# Antibody Fv variants against a bacterial cytoplasmic protein

Target, a bacterial cytoplasmic protein (residues unprefixed): MALAEMRMPFGKYQGRLLIDLPERYVVWFANNGFPEGRLGRMLQTVHAIKVNGLEYLFAPLRHGKTGR

Starting Fv (heavy chain H:, light chain L:, each numbered sequentially): VH: EVQLVQSGAEVKKPGSSVKVSCKASGGTSSDLKISWVRQAPGQGLEWMGGIITILEAINYAQKFQGRVTITADESTSTAYMELSSLRSEDTAVYYCARIPGGRHLSEGLLDSWGQGTLVTVSS VL: NFMLTQPHSVSESPGKTVTISCTRSSGSITEYYVYWYQQRPGSAPTTVIYRNDERMSGVPDRFSGSIDSSSNSASLTISGLKTEDEADYYCQSAEGDPLTKVFGGGTKLTVL

Predicted starting complex, target first:
């Protein structure tokens, strides 16, 4: 799934997997606007995952992210 | 209502540097989200770079990479653009413009513009 | 790495309709919003259309925006042209981060 592979392309947490972004950082985008396009759509999904406590569903994907 | 006020016009010699300021007022947030855009006489708008302080995000147009430095001072709500190694073709009006926040404004928009700063580069 | 191409100039008579095109050279026009700015001589640009087709507050309803995926382009349409509409018009779009802006070359609108 693209969320297990996509990395933040700019800013304070550049290079970090989107699912690994701190919740407060992702909430900042929710309160201030998400980027346009694909990154914005993915950050909206990450926001929904974090506020519902669903990060654990991504642990198996991150373990094998290079070809599981 | 955010207002952007820029520093005054400057006349510069080739090879020197210029630093233009952009003070934001009327906003409720301490973070700065500013884009810099220039316009040479009779020419179109050209994006130079931008800064979003709370994200620690700064980016520059490739054309200006290495000559432009964008900074900000959140305590004074002021952004700065410094362009070095000036040439005559850098003669232009330099604008700062606000990148809006909040979910009712699109993040790609420039929703408020400063009055512009004329920089003239001549010998 | 894309360009937005606009006609250099357009002209039309008062009361008529003009359309200004904005063609994206690579990537899909539908992936990122298009914004339209009006600039009168000696003034900073102001926004007239945001998010492809939404008017900024205070902009007359005779201004409209649209996108066309088949031609990979956006359009600004001004109906009921008035002499005060004489200005330069710029489209603008983005490519994946909230900082980078790409402007079209601009279109001078003359109202004859």

All structures and binding outcomes here are computed, not measured.

## Step 1

Changing E to Y at position L:31, Y to K at L:33 and A to H at L:94 probably leaves the Fv binding less tightly, according to the prediction. Neither this variant nor the starting design has a reliable placement on the target, so contacts cannot explain the difference. The starting design remains the current lead.

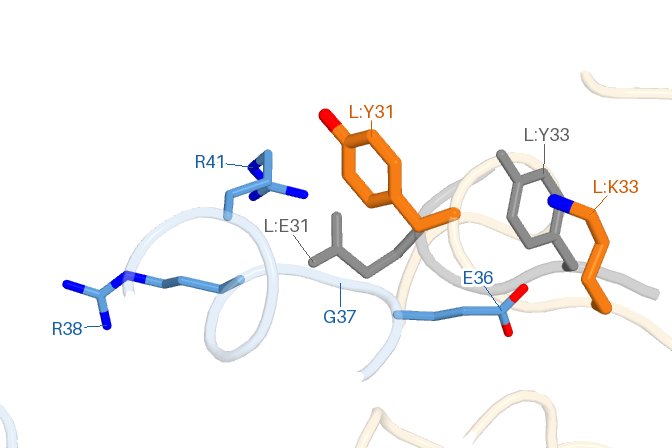
E to Y at L:31 and Y to K at L:33, with old side chains gray, new ones orange, and target E36, G37, R38 and R41 blue. Dashes in these pictures mark polar contacts in a single prediction; the text follows the consensus of the predictions, so the two can differ.

## Step 2

For G to N at position H:108 with P to G at L:98, the model gives improved binding. The complex now has a credible structure, in which H:N108 lies against target E36 and hydrogen-bonds to it, while L:G98 grazes the same residue. An amide suits an acidic partner, and glycine may relax CDR-L3, but their contributions cannot be separated. Both changes carry forward.

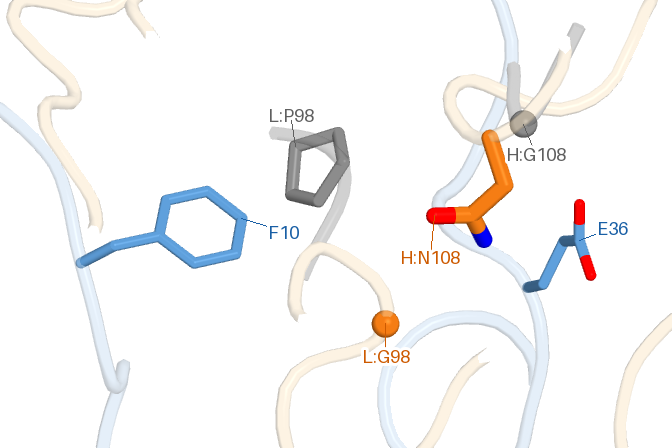
G to N at H:108 and P to G at L:98, with target F10 and E36.

## Step 3

Predicted affinity after L to V at position H:55, E to D at L:31 and D to M at L:97 stands far below that of the current lead. In the lead, H:L55 rests on target Y25, W28 and F29, L:E31 forms a salt bridge with R41, and L:D97 meets P9 and F10. The variant cannot be placed reliably and is dropped. The shorter valine and aspartate may fail to reach their partners.

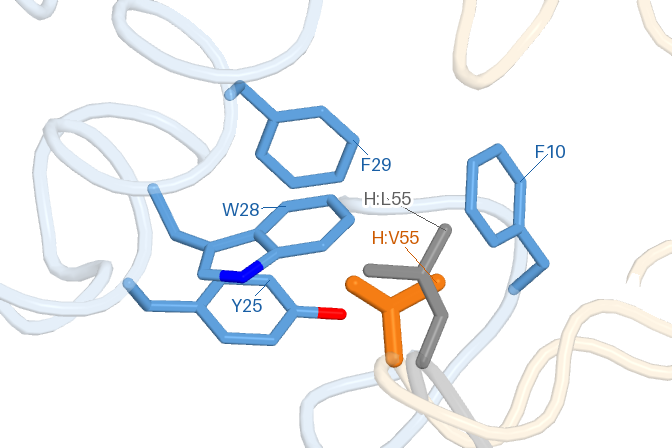
L to V at H:55, with target F10, Y25, W28 and F29.

## Step 4

If A to Q at position H:57 is introduced, the Fv is expected to be a looser partner. Alanine sits against target F10, whereas the glutamine variant has no dependable binding geometry. A long polar side chain plausibly fits poorly beside this ring. Alanine stays.

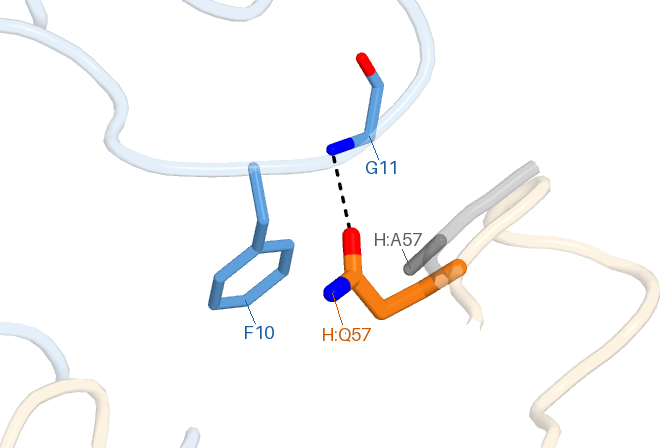
A to Q at H:57, with target F10 and G11.

## Step 5

Changing E to D at position H:56, E to T at H:107 and N to Y at H:108 is predicted to leave the Fv binding far less tightly. In the current lead, H:E56 lies along target K12, H:E107 brushes G33 and E36, and H:N108 hydrogen-bonds to E36. The variant's placement is too uncertain to show which contact suffers, and none of the changes is kept.

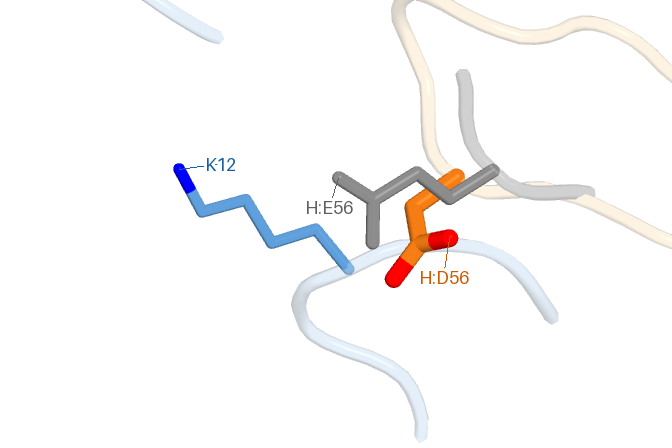
E to D at H:56, with target K12.

## Step 6

For I to L at position H:54, Y to E at L:33 and D to E at L:97, the model gives severely impaired binding. The original residues contact target W28, E36 and the P9–F10 pair, respectively; the variant yields no trustworthy complex. Glutamate at L:33 could repel E36, although that change is not isolated. The current lead stands.

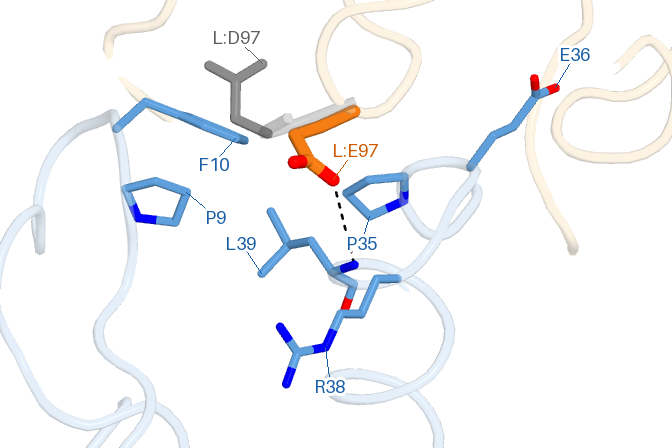
D to E at L:97, with target P9, F10, R38 and L39.

## Step 7

Computed affinity after I to F at position H:54 stands far above that of the current lead. Isoleucine reaches only target W28, while phenylalanine lies against both Y25 and W28. W28 also gains a hydrogen bond from H:D31 and packing from H:K33 and H:I52. The larger ring appears to complement the aromatic face of this helix and seat neighbouring binder residues against it. This variant becomes the current lead.

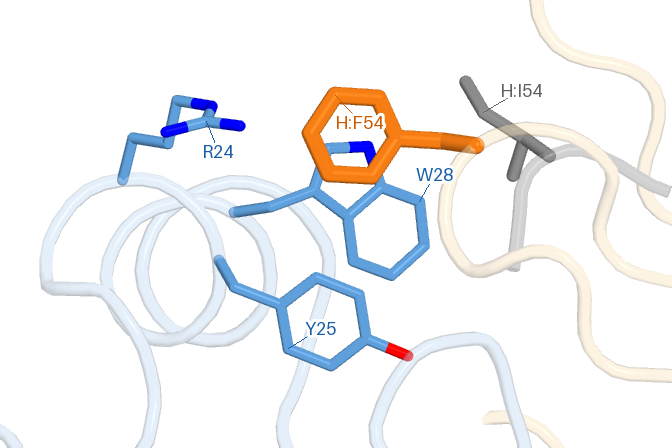
I to F at H:54, with target R24, Y25 and W28.

## Step 8

If A to S at position H:57 is built in, the predicted result is a looser partner. Both residues only skim target F10 and G11, and H:K33 gains a hydrogen bond to N32, so the contacts do not explain the decline. As with glutamine, polarity may be unwelcome here. Alanine is retained.

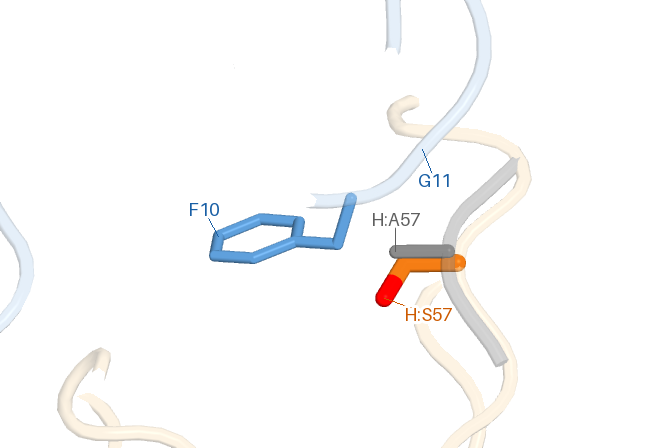
A to S at H:57, with target F10 and G11.

## Step 9

Changing G to I at position H:102 probably weakens binding, as modelled. The glycine backbone hydrogen-bonds to that of target G33, whereas isoleucine makes no lasting contact. H:S106 also loses its hold on E36, and H:E107 leaves P35. The bulky, branched side chain may displace this stretch of CDR-H3, and it is not kept.

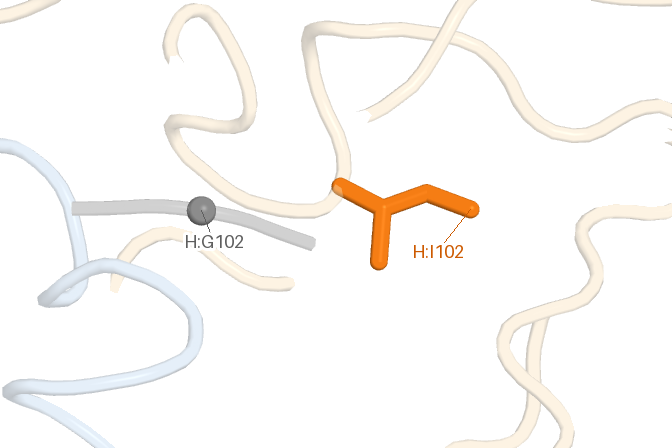
G to I at H:102, with the old binder laid onto the new pose and no target residue close enough to draw.

## Step 10

For K to Q at position H:33, L to K at H:55 and D to W at L:97, the model gives greatly impaired binding. The Fv shifts. L:W97 spreads over target M6, P9, F10 and L39, where aspartate meets only P9, but H:Q33 loses W28 and H:K55 loses K12, Y25, W28 and F29. H:D31 and H:I52 also release W28, and the salt bridge from H:E56 to K12 breaks. Added light-chain contact apparently cannot replace the heavy chain's grip on the aromatic patch. The current lead is unchanged.

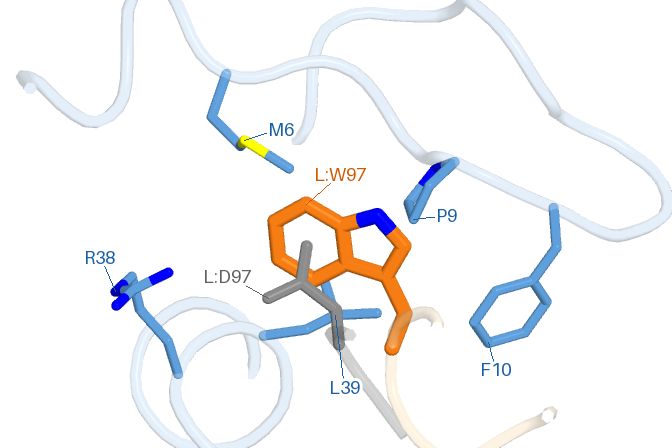
D to W at L:97, with target M6, P9, F10 and L39.

## Step 11

Predicted affinity after K to M at position H:33, E to L at H:107 and D to N at L:53 stands above that of the current lead. Where H:E107 meets only target P35, leucine covers W28, F29, G33, F34 and P35, and its backbone hydrogen-bonds to that of F34. H:M33 keeps lysine's contact with W28 without the charge, while neither residue at L:53 engages the target steadily. Nonpolar side chains plausibly suit this hydrophobic surface better, though no change is tested alone. All three carry forward.

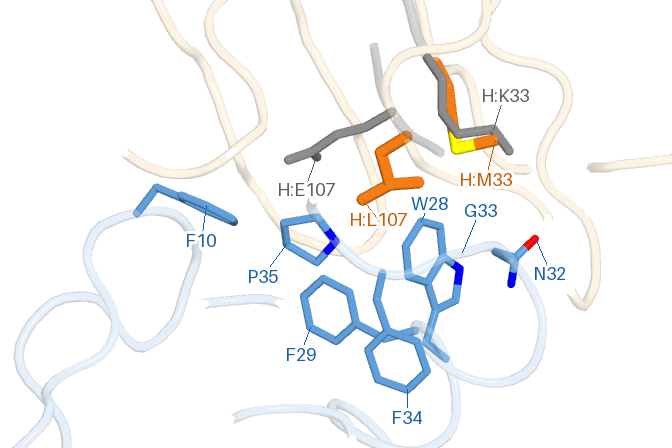
E to L at H:107 and K to M at H:33, with target W28, F29, G33, F34 and P35.

## Step 12

If G to Q at position H:101, N to Y at H:108 and Y to H at L:32 are introduced, the Fv is expected to bind about as before. H:101 still only grazes target N32. H:Y108 keeps E36, adding P35 and a hydrogen bond to the E36 backbone, while L:H32 trades contact with G37 for a hydrogen bond to E36. Other gains at N32 and L39 accompany the loss of backbone bonds to N31 and N32 and of the H:A57 contact with F10. These effects may cancel, and the current lead stays.

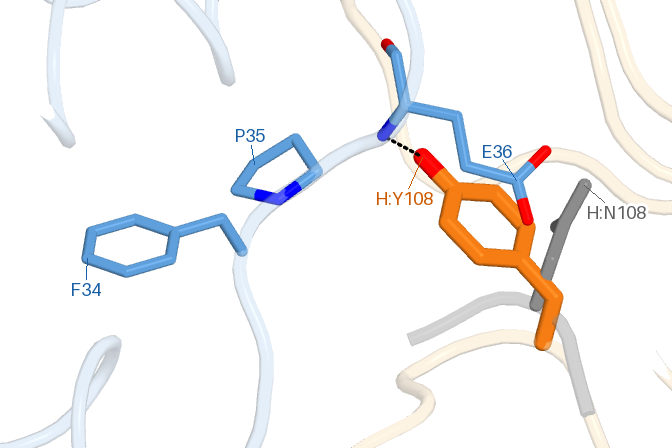
N to Y at H:108, with target F34, P35 and E36.

## Step 13

Changing R to D at position H:103, L to S at H:105 and Y to F at L:32 leaves predicted binding about as tight. H:D103 gives up arginine's hydrogen bonds to target N31, H:105 remains peripheral, and H:L107 loses its backbone bond to F34. L:F32 covers E36 and G37 as tyrosine does. The lost bonds and the tyrosine hydroxyl seem dispensable in this combination, which is not adopted.

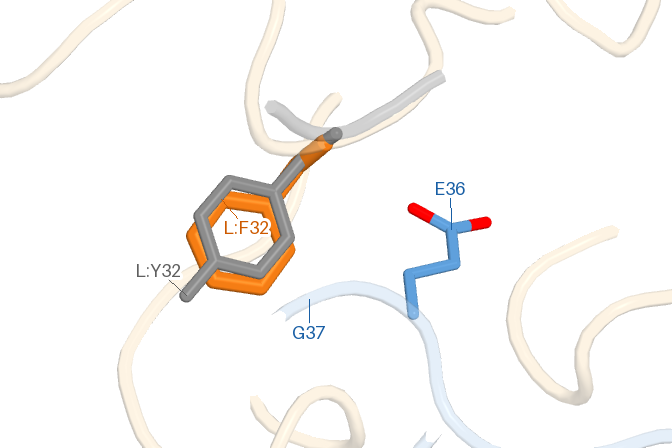
Y to F at L:32, with target E36 and G37.

## Step 14

For Y to K at position L:33, the model gives essentially unaltered binding. Both residues lie against target E36 and hydrogen-bond to it through their backbone, which may explain the tolerance. This hints that the other changes drive the decline in step 1, although the background differs. Tyrosine stays.

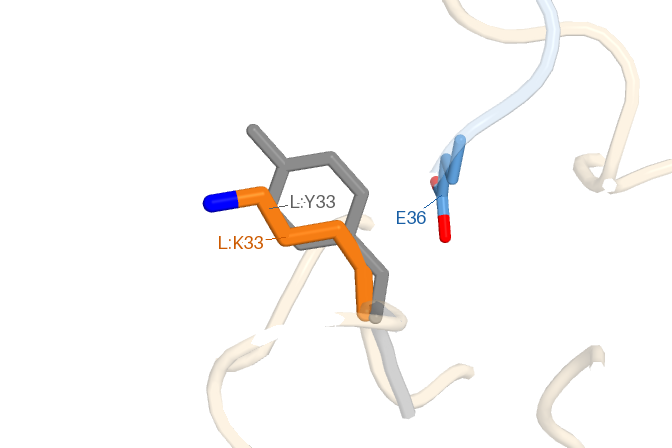
Y to K at L:33, with target E36.

## Step 15

Computed affinity after G to P at position H:102 stands roughly level with that of the current lead. Glycine's backbone bond, now to target N32, gives way to packing against N32 by both proline and H:L105, while H:R103 releases N31. Unlike isoleucine in an earlier lead, the compact proline stays in contact and spares the bond from H:S106 to E36, which may be why it is tolerated. The current lead is retained.

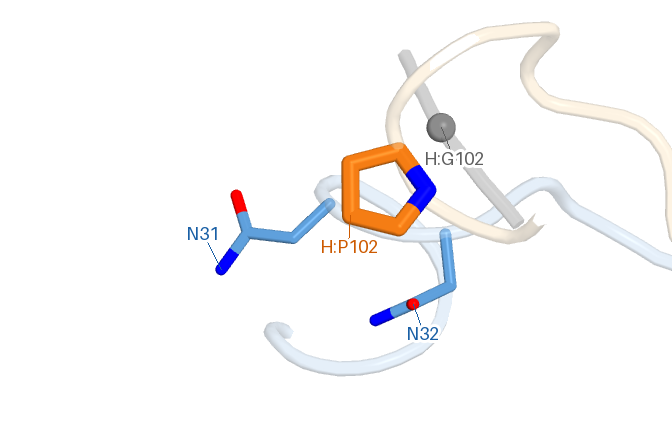
G to P at H:102, with target N31 and N32.

## Final design and target preferences

The best design overall comes from step 11 and is predicted to bind far better than the start. It carries H:M33, H:F54, H:L107, H:N108, L:N53 and L:G98, and its interface is modelled with confidence.

Final sequence: VH: EVQLVQSGAEVKKPGSSVKVSCKASGGTSSDLMISWVRQAPGQGLEWMGGIITFLEAINYAQKFQGRVTITADESTSTAYMELSSLRSEDTAVYYCARIPGGRHLSLNLLDSWGQGTLVTVSS VL: NFMLTQPHSVSESPGKTVTISCTRSSGSITEYYVYWYQQRPGSAPTTVIYRNNERMSGVPDRFSGSIDSSSNSASLTISGLKTEDEADYYCQSAEGDGLTKVFGGGTKLTVL

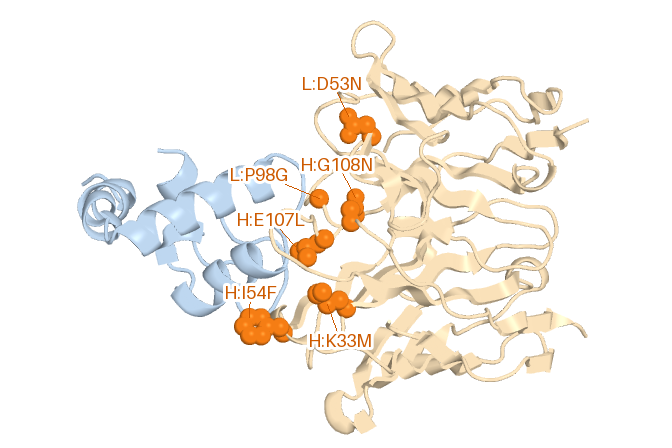
The whole final complex, with the target pale blue, the binder pale orange and side chains that differ from the start as orange spheres.

The predictions favor hydrophobic coverage of target Y25, W28 and F29. The clearest preference is for an aromatic ring at H:54, flanked in the model by H:M33, H:I52 and leucines at H:55 and H:107. Around this patch, H:D31 hydrogen-bonds to W28, and glutamates at H:56 and L:31 pair with K12 and R41. Target E36 takes hydrogen bonds from H:S106, L:Y35 and the L:33 backbone, with H:N108 alongside. Positions H:101, H:103, H:105 and L:32 appear more permissive.

The predictions disfavor polar replacements for alanine at H:57 and isoleucine at H:102. On the weaker evidence of combined changes, they also argue against shortening or charging H:L55, shortening either salt-bridging glutamate, and placing an acid at L:33 beside target E36.